User: The target is pseudoazurin from Methylophaga.

Target sequence: MSILKKSLTVLTLATLFSSSLVFAKDVTVQAEGTKFDPLIVNVDPGDTVYWTNMDIHNVHFMFQPDGAKDFKSEIGQNTSREFTKEGIYVYQCDPHIGLGMGGAVVVGKPSNLDTLKSTKLHGGLGMIAHKVIKAESK

Starting binder sequence: NIIIIIIVRLALSAPSPSAALALIAQLGEENGMSPDTIMMIFNIFMNEYRRRMRRRGRGSEEEIEEEYERMAEEMFREYDDAEEAYEELRARQQ

Computed backbone of the complex, before any changes:
């Protein structure tokens, strides 16, 4: 009885630790022609987003929550970003933003939604912002 | 894509900005384009429209940006209508 109870307790604690370690997720965004798929991703703080198929593209964040570090990847390289600050992030592909190539990452709660509304982004960034605002305003 | 180029050129020749935006939505839908493709065409058109307003020297920068903002609001309504129509079509095909 005592040895079996100790073994069951250790297994239960190990399962709980394993479950906690799975909370961080990898999310992939693919560049396809002149768009990113998915256009908008929802992640949690601590998650990492990966951009693939980036031979002629980059990721340049143009709108972020206060306190987030600037981020601009090199053209032609797959890249990734770990997100820790909650809020809405909007990015573009610099060479293709004239065709509307950009996307958004929503990290946890969209805490800067009102700031996004008041910023009135133009062009492709404006269209992405519109879709995010619509989705988050319900 | 040659169809996208044709739609943009037709929209730039439309008699009014409202007609241009409606034409993009109509032609995009008639050609079976996704809302994402229609959004791309809107962005190409809006960028070129703003460049042309600046080159023609119509009004102050404030007046140009105010007109752009009014057009952008109309563009968002046309995009939302296109998205709704697309979802209705998909529902009928299932």
């Amino acid at each position: 009885m005592s040895i079996l109870k100790k073994s069951l307790t250790v297994l239960t604690l190990a399962t709980l630790f394993s479950s906690s370690l799975v909370f961080a997720k990898d999310v992939t965004v693919q560049a396809e022609g002149t768009k990113f798929d998915p256009l908008i991703v929802n992640v949690d703080p601590g998650d990492t987003v990966y951009w693939t198929n980036m031979d002629i593209h980059n990721v340049h964040f143009m709108f972020q929550p206060d306190g987030a570090k600037d981020f601009k990847s090199e053209i032609g390289q797959n890249t990734s970003r770990e997100f820790t600050k909650e809020g809405i992030y909007v990015y573009q592909c610099d060479p293709h933003i004239g065709l509307g190539m950009g996307g958004a990452v929503v990290v946890g709660k969209p805490s800067n939604l009102d700031t996004l509304k008041s910023t009135k982004l133009h062009g492709g960034l404006g269209m992405i912002a519109h879709k995010v605002i619509k989705a988050e305003s319900k | 894509n040659i169809i996208i180029i044709i739609i943009v050129r037709l929209a730039l020749s439309a008699p009014s900005p409202s007609a241009a935006l409606a034409l993009i939505a109509q032609l995009g839908e008639e050609n079976g384009m996704s809302p994402d493709t229609i959004m791309m065409i809107f962005n190409i058109f809006m960028n070129e429209y703003r460049r042309r307003m600046r080159r023609r020297g119509r009004g102050s920068e404030e007046e140009i940006e105010e007109e752009y903002e009014r057009m952008a609001e109309e563009m968002f309504r046309e995009y939302d209508d296109a998205e709704e129509a697309y979802e209705e079509l998909r529902a009928r095909q299932q």

Advisor: All structures and changes in binding discussed here are computed predictions, unconfirmed by measurement.

User: What do the binder edits E29Q and F76Y do?

Advisor: This design is predicted to bind better and becomes the running best. On binder helix 4, Y76 keeps the phenylalanine's packing against target G126, M127 and H130 and adds a hydrogen bond to the G126 backbone. Binder N43 also gains one to the backbone of target G124. Position 29 makes no lasting contact either way, so the new hydroxyl is a plausible contributor, though the edits aren't separated.

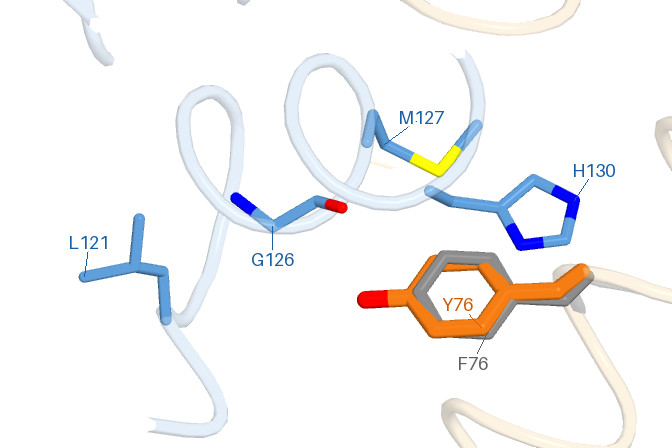
F76Y, with the old side chain gray, the new one orange, and target L121, G126, M127 and H130 blue. Here and below, any dashes link polar atoms that lie close in one sampled model; a bond that most other predictions lack is treated as absent in the text.

User: What about Y76H with Y79Q?

Advisor: Predicted binding is far worse. Besides Y76's contacts, the running best has Y79 resting against target M127 and K131 and hydrogen-bonding to that lysine. The variant cannot be placed reliably, perhaps because smaller, polar side chains cover this target helix poorly.

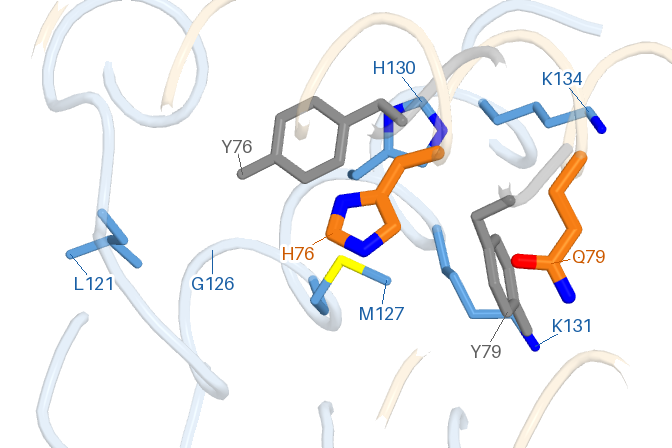
Y76H and Y79Q overlaid on the earlier pose, near target G126, M127, H130 and K131.

User: And E65M with M75Q?

Advisor: The pair is expected to bind much worse. Binder E65 only grazes target H122, while M75 lies against target M127. Glutamine may suit that greasy contact badly, but the new arrangement is uncertain and either edit could be responsible.

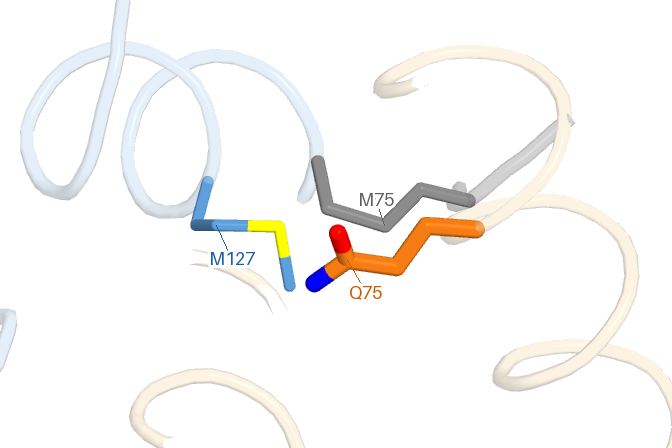
M75Q superimposed on the earlier pose, beside target M127.

User: How do M40R and N43D fare?

Advisor: They are predicted to make binding worse. On binder helix 3, M40 sits against target L99, which arginine hardly reaches. D43 contacts target G123 and M127 but loses the hydrogen bond to the G124 backbone. Binder D36, I44 and D80 lose packing too. This patch of leucine and glycines may accommodate charges poorly.

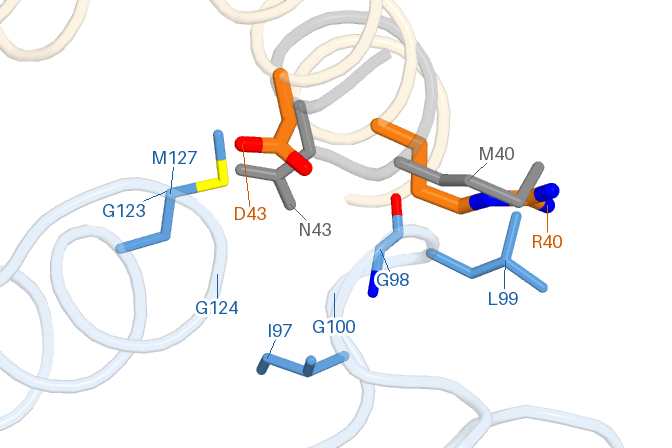
M40R and N43D with target L99, G123, G124 and M127.

User: What happens with Y79F and D80S?

Advisor: Far worse binding is predicted, with no dependable placement. Phenylalanine lacks the hydroxyl for Y79's hydrogen bond to target K131. Serine removes the carboxylate through which D80 hydrogen-bonds to target H130 and forms a salt bridge with K134. Either loss could matter.

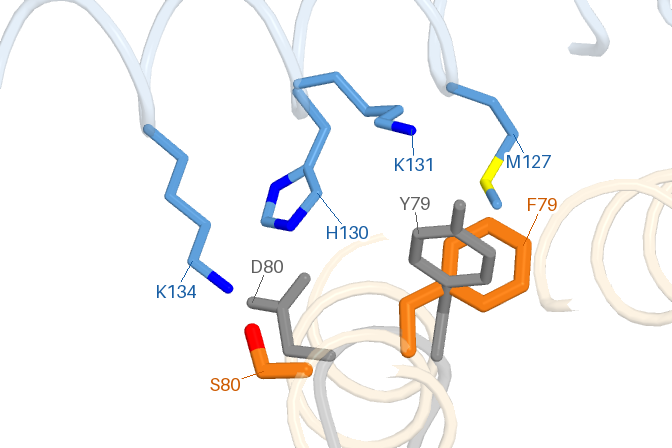
Y79F and D80S laid over the earlier pose, with target M127, H130, K131 and K134.

User: And S13A together with M39D?

Advisor: This design is predicted to bind far better, and both edits join the running best. On helix 3, binder position 39 trades packing against target M127 for a salt bridge with target K131. Binder E83 gives up its own bridge to that lysine, and N43 gains contact with target L99. Position 13 has no stable contact before or after, so the new charge pair is the likelier explanation, although it isn't tested alone.

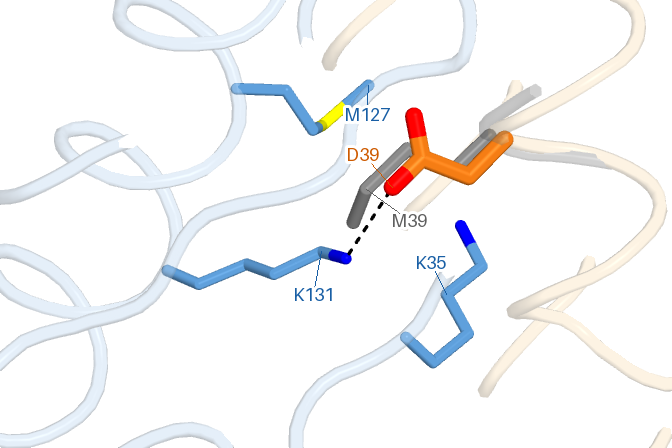
M39D among target K35, M127 and K131.

User: What does E65L do alone?

Advisor: It is predicted to bind much worse. E65, on binder helix 4, merely brushes target H122, and the leucine variant has no trustworthy pose. A polar side chain may be preferred here, but so faint a contact doesn't explain the size of the drop.

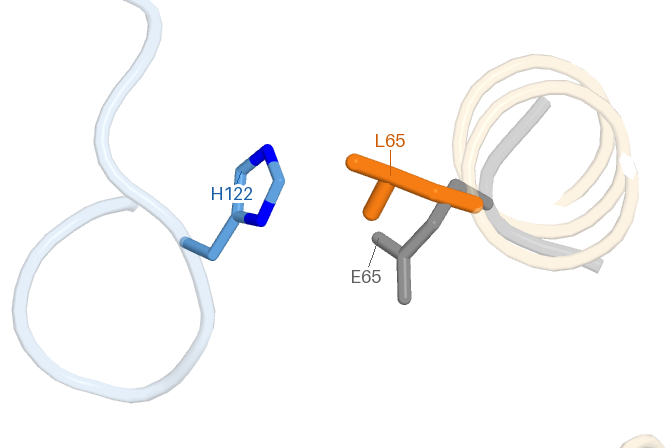
E65L overlaid on the earlier pose, next to target H122.

User: How about Y79A?

Advisor: Computed binding is far worse, and the binder's placement becomes uncertain. Alanine removes the ring that covers target M127 and K131. As a single edit, this suggests that the tyrosine's bulk matters.

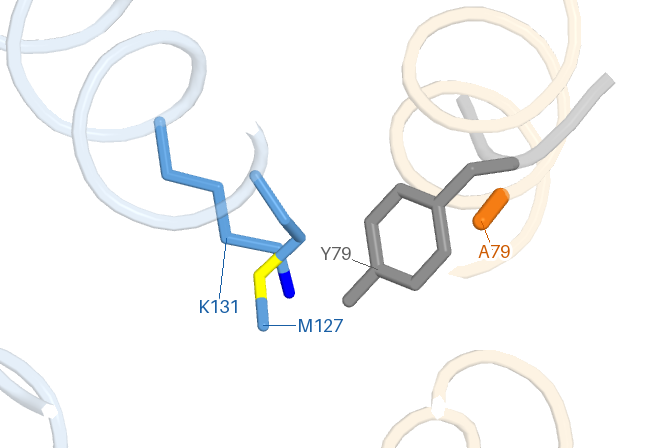
Y79A beside target M127 and K131.

User: What comes of D39K with Y68E?

Advisor: The prediction is much worse binding, without a reliable pose. Lysine puts a positive charge where D39 pairs with the positive target K131, while glutamate replaces a tyrosine that hydrogen-bonds to the backbone of target G123. Repulsion and the loss of that bond are both plausible causes.

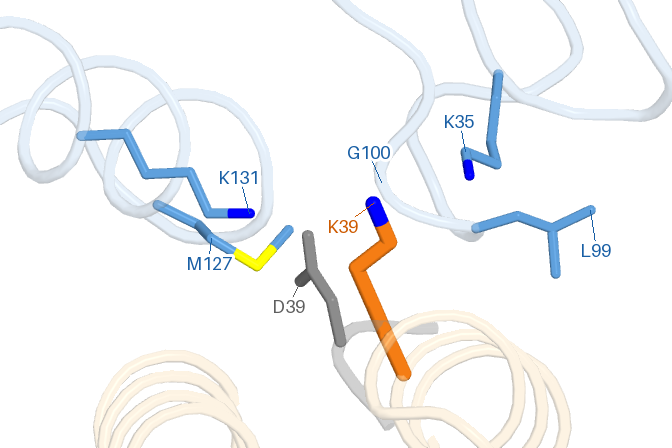
D39K with target K35, L99, M127 and K131.

User: And L23I?

Advisor: This design is expected to bind far worse. L23, on binder helix 2, has no persistent target contact, yet the variant cannot be positioned with confidence. Contacts don't explain it, though isoleucine's branching near the backbone might disturb the binder's fold.

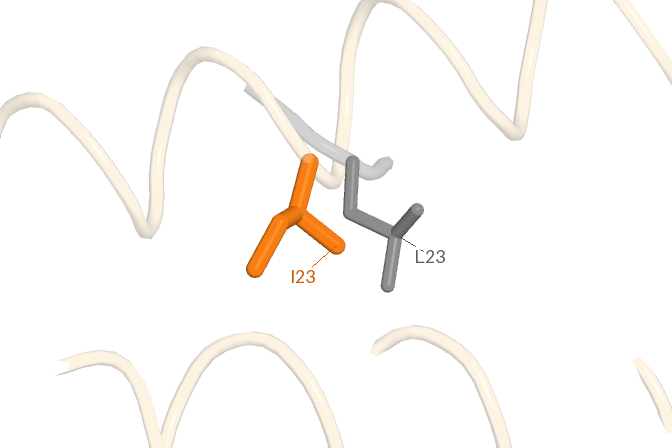
L23I, with no target residue near enough to draw.

User: What does R50M give?

Advisor: It gives better predicted binding and is carried into the running best. R50, on binder helix 3, only skims target H122, and methionine makes no steady contact. No new contact at this position explains the gain, but shedding a positive charge may help against a lysine-rich site.

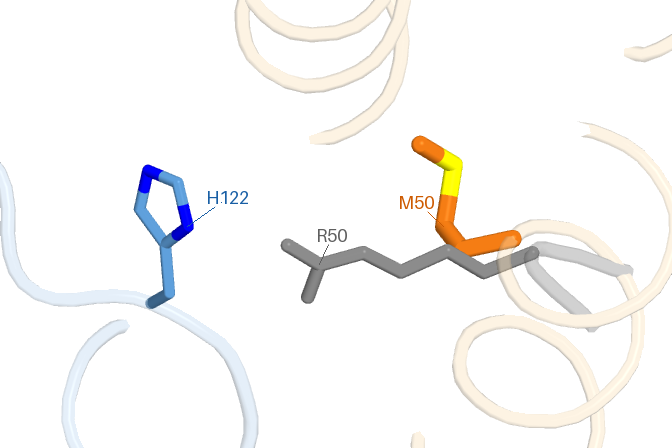
R50M near target H122.

User: How do M40W and N47S compare?

Advisor: Together they are predicted to bind far worse. Tryptophan just grazes target T34 and L99, where methionine packed against L99, and serine loses N47's hydrogen bond to the backbone of target G98. Binder D36 and Y68 gain contacts, but N43, I44 and E65 lose some. The ring may be too bulky, the serine too short, or both.

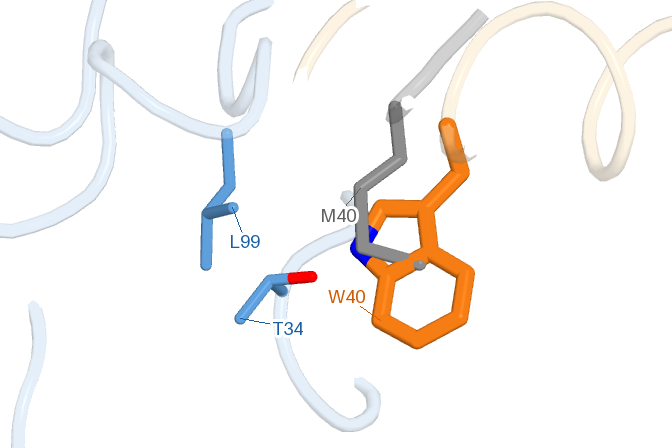
M40W beside target T34 and L99.

User: What about Y68D and Y79T?

Advisor: Binding is modelled as much worse. Binder Y68 lies against target H122 and bonds to the G123 backbone, while Y79 engages target M127 and K131. Short replacements probably cannot span those gaps, though their contacts can't be predicted reliably.

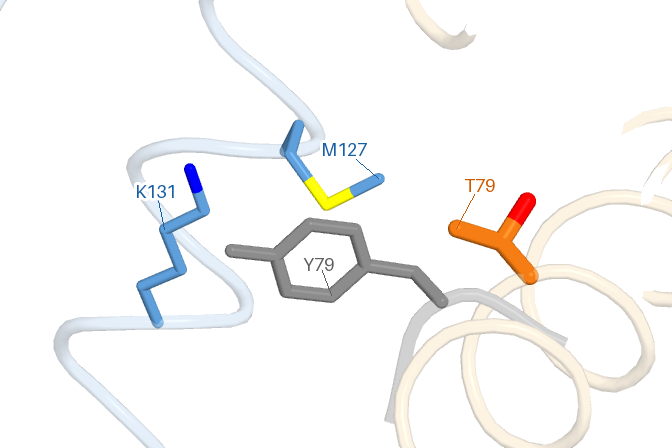
Y79T superimposed on the earlier pose, with target M127 and K131.

User: And D39L with Y76L?

Advisor: Far worse binding is expected. L39 touches target M127 instead of pairing with K131, although binder D36 picks up a bridge to that lysine. L76 still meets target M127 and H130 but loses both packing and hydrogen bonding with G126, and binder Y79 and D80 lose some packing. Hydrophobic contact alone seems a poor substitute for these polar interactions.

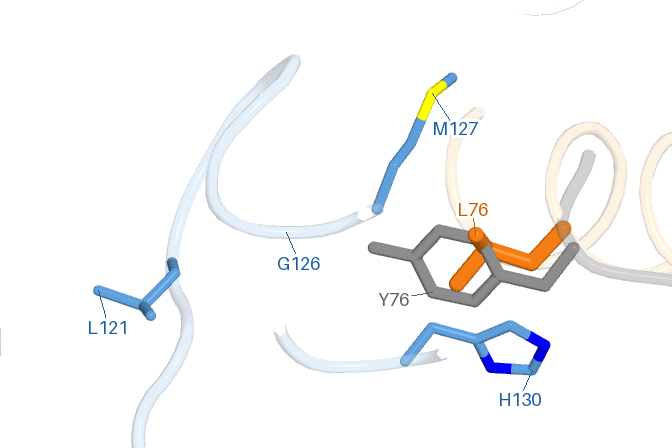
Y76L among target L121, G126, M127 and H130.

User: What is the effect of N43Q?

Advisor: Predicted binding is about the same, so the running best keeps N43. Glutamine preserves the contact with target L99 and the hydrogen bond to the G124 backbone, while other packing shifts from target G100 to G124. Either amide apparently serves.

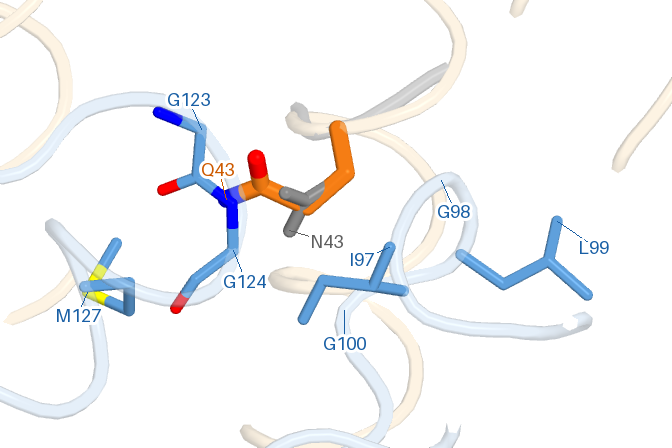
N43Q with target L99, G100 and G124.

User: And N43S with N47H?

Advisor: This design is predicted to bind worse. S43 still touches target L99 but loses G100 and the bond to the G124 backbone. H47 makes no lasting contact, giving up the bond to the backbone of target G98. The amides probably offer reach and geometry that these replacements lack.

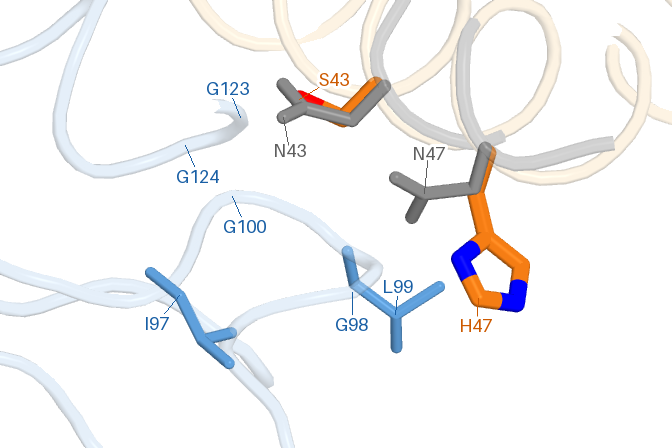
N43S and N47H near target G98, L99, G100 and G124.

User: Which design is best overall, and what does this target want?

Advisor: The best carries E29Q, F76Y, S13A, M39D and R50M, and is predicted to bind far better than the start, with a confidently modelled interface.

Its sequence is: NIIIIIIVRLALAAPSPSAALALIAQLGQENGMSPDTIDMIFNIFMNEYMRRMRRRGRGSEEEIEEEYERMAEEMYREYDDAEEAYEELRARQQ

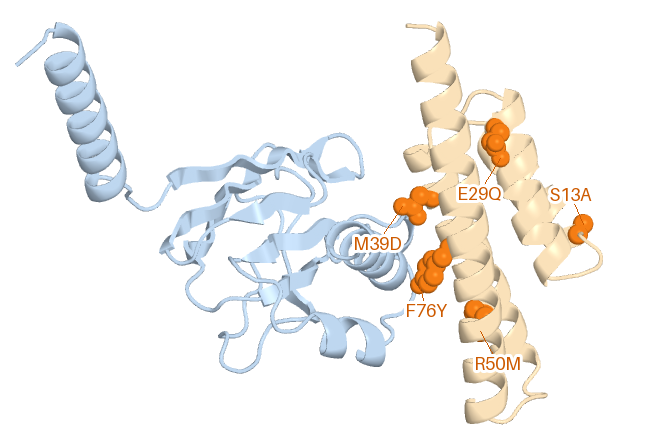
The final complex, with the target pale blue, the binder pale orange and side chains changed from the start as orange spheres.

The predictions favor an interface carried by binder helices 3 and 4. Tyrosines at 76 and 79, with M75, cover the target helix around M127, while binder M40 and I44 supply hydrophobic contact with target L99. Acidic side chains at binder 39, 80 and 83 pair with target K131 and K134, and glutamates at 65 and 69 meet target H122 and K120. The target's glycines leave backbone accessible for hydrogen bonds: G98 with binder N47, G123 with Y68, G124 with an amide at 43, and G126 with Y76. Methionine is favored over arginine at binder 50.

The predictions argue against Y79A, E65L and L23I individually. With less certainty, because the edits come in pairs, they also disfavor shrinking binder Y68 or Y76, removing the acids at 39 or 80, placing charge or bulk at 40, and giving up the amides at 43 and 47.